User: The target is an anti-sigma factor antagonist from Chrysiogenaceae.

Target sequence: MNKTVKNGVLVYQLAGEIEAKAGKALSSQIKTDLGSVAPSALLNFQDVTYMNSAGLRELIDIVKYCNKSGHKLKISNLPEDIREMFEFTNLTRVFAIFDTESQALASY

Starting nanobody, numbered sequentially along the chain: QVQLQESGGGLVQAGGSLRLSCVASGRTLKKQNVVWFRQAPGKERKFVAAILDSLTLYAESVKGRFTISRDNAKNTVHLQMNSLKPEDTAVYYCHSWKSRRRLYYWGKGTQVTVSS

Predicted structure:
């Protein structure tokens, strides 16, 4: 997973399948980085091919962590099937979701 | 073709309980994502609860009162509804989907009426 800083935001370029192992690795990395590297994070899903419920559970835990610690977490570029998962489960009201990385960065 | 069938609705006094069931004919709900929505007359359809494998999610208005669960042996998803209030009155629909295969199924709904 590639990380870059853009406009003071730590941007994570996610790829492949997001399941329990990948979700836990992401959660651990974000908690470390947001404590020391940047106040805000953006998850770019452009190259994500699949996410299951275990991956989703980890994302929910990450957003709860960010809300409690005063950090902002946003999501961009959701593939259609993953966006549907968020919509059917009403998680679009929980996550700040943007169509593109540029739109998400502009919203900080 | 796969059809979802909701059951367990009815008339109940405020404070009472109902247990809704969602069953698929001709195909298993195992590993399917299942969500309950409800729609009161003249209102938009609203999210109630979801189960994705073992992950459960609830609308804030029902948290602590409703429990969604899966019974794989009976190929059934349940919505246990406790401490019912008149504002819970609605038609309740289950919906299932399997993201990778883009399979989407809806039930016809079951009426829940809560009187004071």
């Amino acid at each position: 997973m590639n990380k870059t800083v853009k406009n003071g935001v730590l941007v994570y370029q996610l790829a492949g399948e997001i399941e329990a192992k990948a979700g836990k690795a992401l959660s651990s990395q974000i908690k470390t980085d947001l404590g020391s590297v940047a106040p805000s994070a953006l998850l770019n899903f452009q190259d994500v091919t699949y996410m299951n419920s275990a991956g989703l559970r980890e994302l929910i835990d990450i957003v709860k962590y960010c809300n409690k610690s005063g950090h902002k977490l946003k999501i961009s570029n959701l593939p259609e099937d993953i966006r549907e998962m968020f919509e059917f489960t009403n998680l679009t009201r929980v996550f700040a979701i943007f169509d593109t990385e540029s739109q998400a960065l502009a919203s900080y | 073709q796969v059809q979802l069938q909701e059951s367990g609705g009815g008339l109940v006094q405020a404070g009472g309980s109902l247990r809704l069931s969602c069953v698929a004919s001709g195909r298993t709900l195992k590993k399917q994502n299942v969500v309950w929505f409800r729609q009161a007359p003249g209102k938009e359809r609203k999210f109630v609860a979801a189960i994705l494998d073992s992950l459960t999610l609830y609308a804030e208005s029902v948290k602590g009162r409703f429990t969604i669960s899966r019974d794989n042996a009976k190929n059934t998803v349940h919505l246990q509804m406790n401490s019912l209030k008149p504002e819970d009155t609605a038609v309740y629909y289950c919906h299932s989907w399997k993201s990778r295969r883009r399979l989407y199924y809806w039930g016809k709904g079951t009426q829940v009426t809560v009187s004071s």

Advisor: All structures and binding effects here are computational predictions, with no experimental measurements behind them.

User: What does mutating the binder's alanine 50 to isoleucine do?

Advisor: It is computed to be strongly unfavorable. Ala50, in CDR2, just grazes target Thr89, and with isoleucine no reliable binding pose emerges. A branched side chain may not fit there.

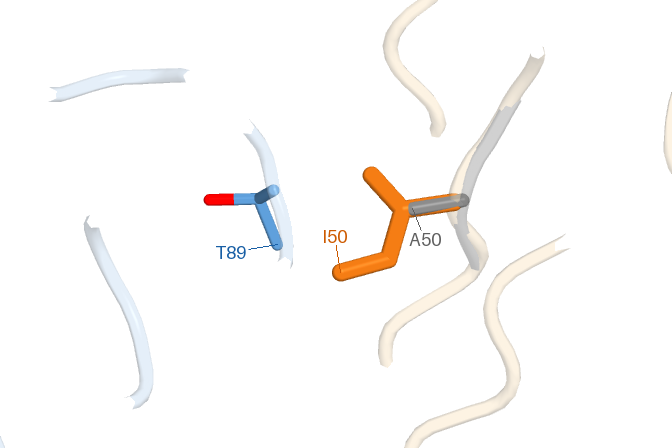
Alanine 50 to isoleucine, overlaid on the earlier pose near Thr89, with the old side chain gray, the new one orange and target residues blue. Throughout, dashed lines are the polar contacts of just the one model drawn; the text counts only contacts that most of the models share.

User: How about threonine 28 to alanine with serine 54 to aspartate?

Advisor: The pair is computed to be favorable and becomes the template. In CDR2, Ser54's hydrogen bond to target Arg57 becomes a salt bridge from Asp54, and binder Asp53 gains a hydrogen bond to target Ser53. Position 28, in CDR1, has no lasting target contact either way. Charge pairing is a plausible cause, though neither mutation is tested alone.

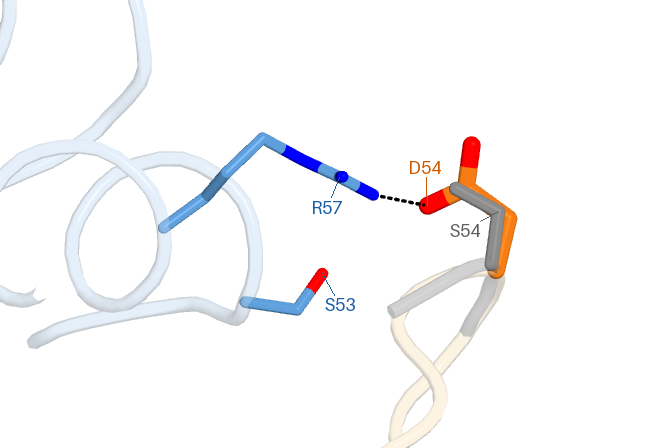
Serine 54 to aspartate, with target Ser53 and Arg57.

User: And tyrosine 104 to histidine?

Advisor: This is computed to be neutral, so the template stays. Like tyrosine, histidine at this CDR3 position hydrogen-bonds to target Glu84 and lies against Phe88. It packs less on Glu84, while binder Val35, Phe37 and Trp106 settle against Phe88. Either polar ring seems to serve.

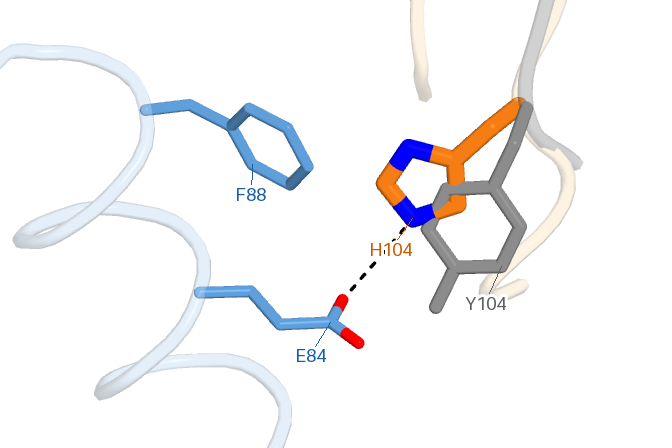
Tyrosine 104 to histidine, with target Glu84 and Phe88.

User: What about leucine 52 to phenylalanine plus tyrosine 104 to glutamine?

Advisor: Together they are computed to be very unfavorable, leaving no dependable pose. Leu52, in CDR2, rests on target Met85 and Thr89, where phenylalanine might be too bulky, and glutamine removes the ring facing Phe88. Either could be responsible.

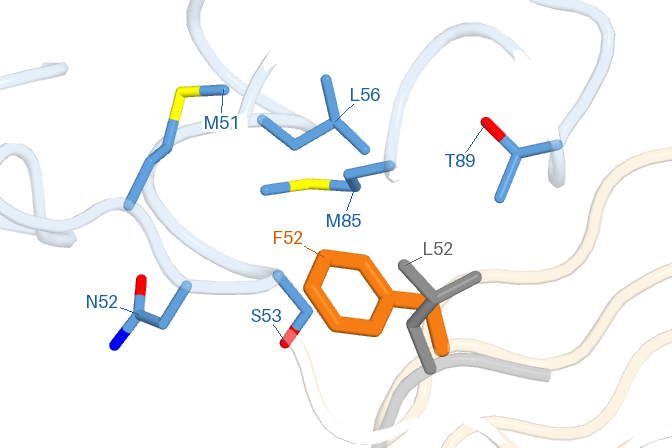
Leucine 52 to phenylalanine, with target Met51, Asn52, Ser53, Leu56, Met85 and Thr89.

User: Suppose leucine 52 goes to serine and serine 99 to asparagine?

Advisor: That too is computed to be strongly unfavorable, and the complex cannot be placed with confidence. Ser99, in CDR3, only brushes target Asp81, so I suspect the loss of Leu52's hydrophobic packing, though the effects are not separated.

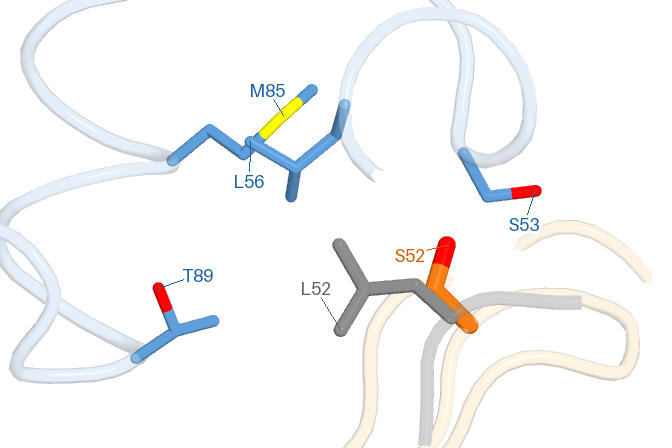
Leucine 52 to serine, overlaid on the earlier pose with target Ser53, Leu56, Met85 and Thr89.

User: What if aspartate 53 goes to glycine alongside serine 99 to asparagine?

Advisor: The combination is computed to make little difference and is not kept. Glycine gives up the hydrogen bond to target Ser53, and the binder's Asp54 salt bridge and Leu55 contact with Ser53 also disappear. Asn99 now lies against target Tyr50, which may offset those losses.

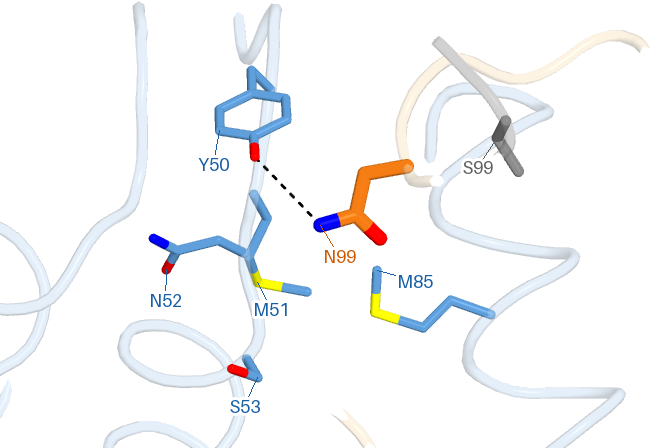
Serine 99 to asparagine, with the old binder overlaid on the new pose near target Tyr50, Met51, Asn52, Ser53 and Met85.

User: How does tyrosine 104 to phenylalanine fare?

Advisor: It is computed to be unfavorable. The ring still contacts target Glu84 and Phe88, and binder Phe37 also reaches Phe88, but without the hydroxyl there is no hydrogen bond to Glu84. Since histidine keeps that bond at no evident cost, a donor probably matters here.

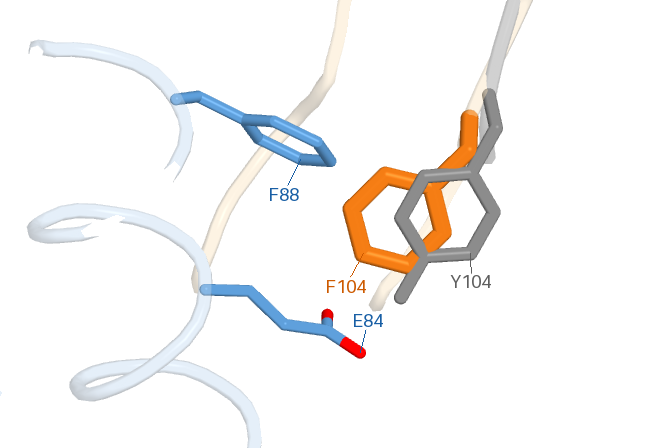
Tyrosine 104 to phenylalanine, with target Glu84 and Phe88.

User: Take valine 35 to glutamine, leucine 52 to phenylalanine and tryptophan 97 to phenylalanine together.

Advisor: This variant is computed to be highly unfavorable, with no credible pose. In the template, Val35 of CDR1 skims target Phe88, Trp97 of CDR3 covers Phe88 and Thr89, and Leu52 meets Met85 and Thr89. All three mutations could disturb this largely hydrophobic patch, so none can be singled out.

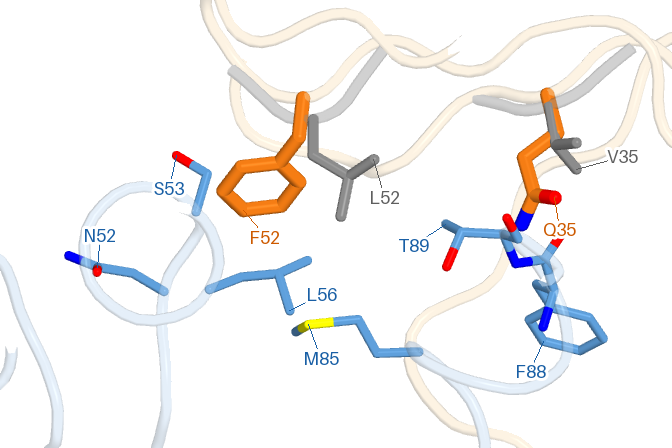
Leucine 52 to phenylalanine and valine 35 to glutamine, overlaid on the earlier pose with target Asn52, Ser53, Leu56, Met85, Phe88 and Thr89.

User: And alanine 50 to leucine?

Advisor: Leucine is computed to be strongly unfavorable, again without a reliable pose. With isoleucine behaving the same way, the space beside target Thr89 seems too tight for a large aliphatic group, wherever it branches.

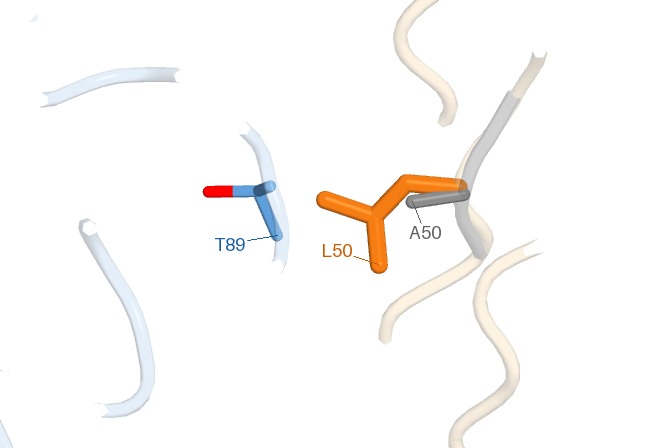
Alanine 50 to leucine, overlaid on the earlier pose near target Thr89.

User: What does asparagine 33 to tyrosine do?

Advisor: This mutation is computed to be favorable and joins the template. Asn33, in CDR1, makes no steady contact, whereas tyrosine hydrogen-bonds to the backbone of target Ser53 and packs against Ser53 and Met85. Its length and hydroxyl likely let it bridge a gap. Elsewhere, binder Ser99 hydrogen-bonds to Tyr50, Phe37 meets Phe88 and Arg102 meets Asp81, while Leu55 leaves Ser53.

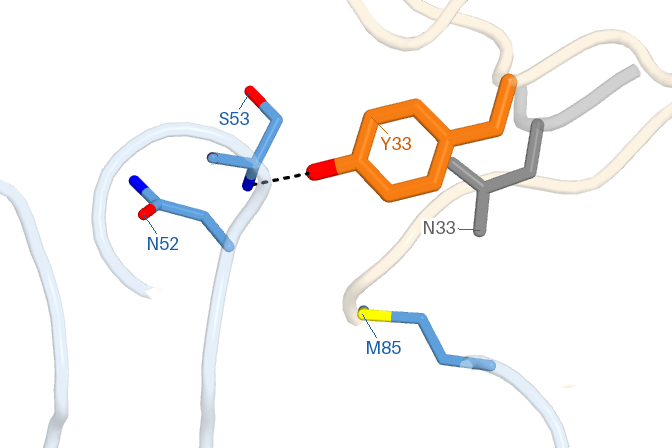
Asparagine 33 to tyrosine, with target Asn52, Ser53 and Met85.

User: What about serine 99 to asparagine with tyrosine 104 to histidine?

Advisor: On this template they are computed to be favorable, and both carry forward. Position 99 trades its contacts with target Tyr50 for a hydrogen bond to the Met51 backbone, which the longer amide may reach more easily. His104 preserves the Glu84 bond and Phe88 packing, while binder Arg102 leaves Asp81. Each mutation appeared earlier in a neutral variant, so context may matter, and neither earns sole credit.

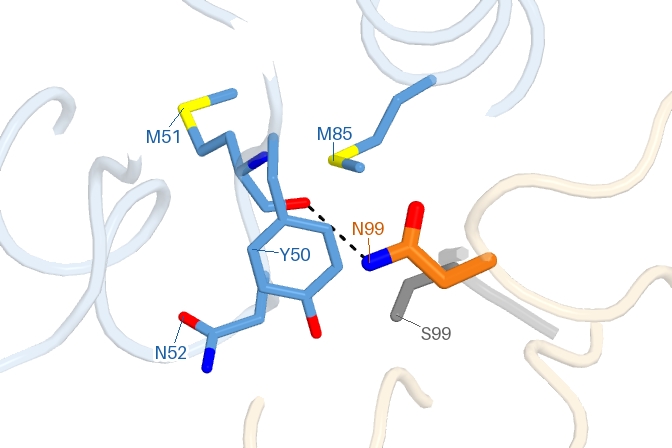
Serine 99 to asparagine, with target Tyr50, Met51, Asn52 and Met85.

User: How about leucine 55 to tyrosine?

Advisor: The swap is computed to be unfavorable. Leu55, in CDR2, packs against target Leu56 and Arg57, while tyrosine lies on Arg57 and Ile60. Binder Asp53 loses packing on Ser53, Asp54 a backbone hydrogen bond to Arg57, and Leu57 its contact with Leu91. The larger ring may displace the loop.

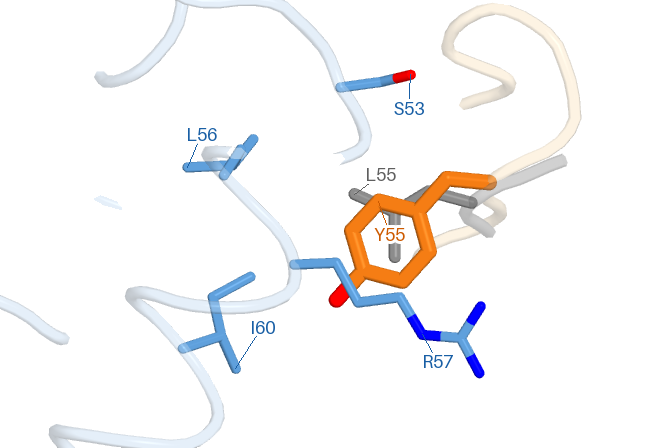
Leucine 55 to tyrosine, with target Ser53, Leu56, Arg57 and Ile60.

User: What happens with glutamine 32 to leucine, lysine 98 to leucine and arginine 100 to glycine?

Advisor: All three together are computed to be favorable, giving a new template. Positions 32, in CDR1, and 98, in CDR3, stay clear of the target. Gly100 only brushes target Tyr50 and Asp81, giving up arginine's Tyr50 packing and salt bridge to Glu17. However, binder Trp97 gains contact with Met85, and Asn99 a hydrogen bond to Tyr50. CDR3 may settle better, but the contacts do not reveal which mutation helps.

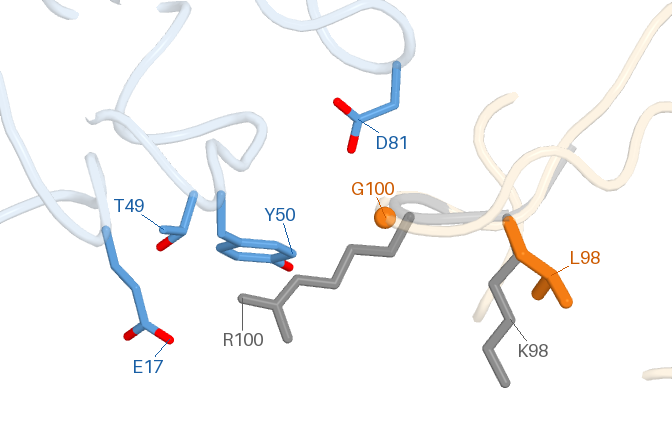
Arginine 100 to glycine and lysine 98 to leucine, with target Glu17, Thr49, Tyr50 and Asp81.

User: And asparagine 99 to isoleucine?

Advisor: That is computed to be unfavorable. Asparagine hydrogen-bonds to target Tyr50 and the Met51 backbone, while isoleucine merely leans on Tyr50. This loop of the target apparently prefers a polar partner.

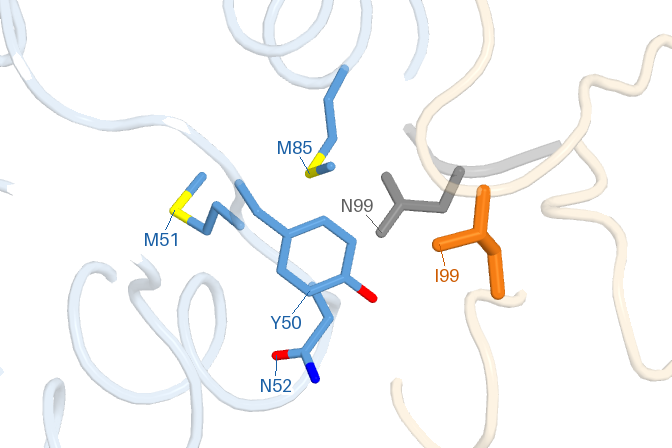
Asparagine 99 to isoleucine, with target Tyr50, Met51, Asn52 and Met85.

User: What about leucine 52 to isoleucine?

Advisor: Despite the identical size, it is computed to be strongly unfavorable. Isoleucine keeps contact with target Thr89 and packs on Ser53, but leucine's backbone hydrogen bond to Ser53 is gone. Binder Tyr33 also loses its hold on Ser53, and Leu57 leaves Thr89 as Ala50 moves against it. Branching next to the backbone may distort a closely fitted site.

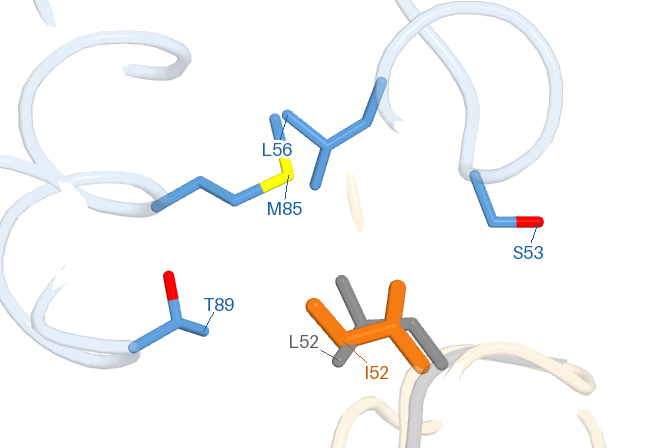
Leucine 52 to isoleucine, with target Ser53, Leu56, Met85 and Thr89.

User: And leucine 52 to tyrosine, tryptophan 97 to leucine and asparagine 99 to leucine?

Advisor: The set is computed to be very unfavorable, and no trustworthy pose results. It replaces the closely fitted Leu52, shrinks the side chain covering target Met85 and Phe88, and removes the amide that bonds to Tyr50 and Met51. Any of these could contribute.

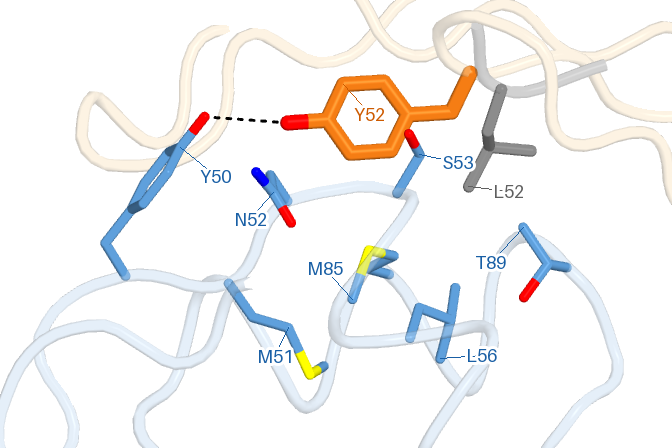
Leucine 52 to tyrosine, with target Tyr50, Met51, Asn52, Ser53, Leu56, Met85 and Thr89.

User: Which design is best overall?

Advisor: The template carrying Ala28, Leu32, Tyr33, Asp54, Leu98, Asn99, Gly100 and His104 is computed to be far more favorable than the start, with a confidently predicted interface.

Its sequence is: QVQLQESGGGLVQAGGSLRLSCVASGRALKKLYVVWFRQAPGKERKFVAAILDDLTLYAESVKGRFTISRDNAKNTVHLQMNSLKPEDTAVYYCHSWLNGRRLHYWGKGTQVTVSS

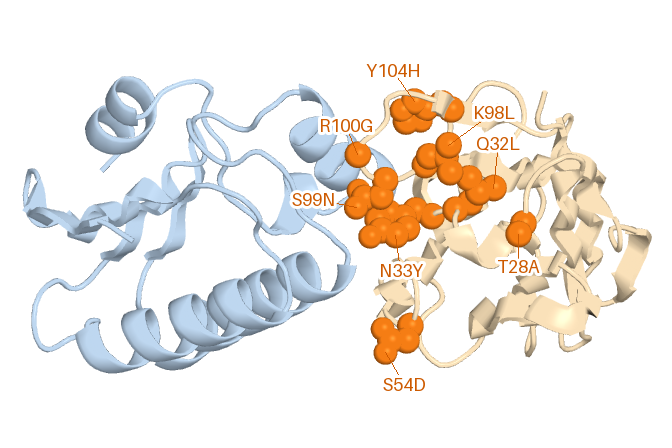
The final complex, with the target pale blue, the binder pale orange and side chains differing from the start as orange spheres.

User: What does this target want from a binder?

Advisor: The predictions favor hydrophobic cover for its helical patch at Met85, Phe88 and Thr89. Binder Val35, Phe37, His95, Trp97 and His104 surround Phe88, Trp97 also reaches Met85, and Phe47, Leu52 and Leu57 meet Thr89. Binder Leu55 adds packing on target Leu56 and Arg57.

Around that patch, they favor hydrogen-bonding groups: Tyr33, Asp53 and the Leu52 backbone for target Ser53, Asn99 for Tyr50 and Met51, and histidine or tyrosine at 104 for Glu84. Binder Arg102 forms salt bridges with target Glu80 and Glu84. The salt bridge from binder Asp54 does not persist in the final model, so it seems less central.

They argue against large aliphatic residues at binder position 50, tyrosine at 55, and nonpolar replacements at 99 or 104. Leucine is best retained at 52, since every variant replacing it is computed to be strongly unfavorable, although only isoleucine is tested alone.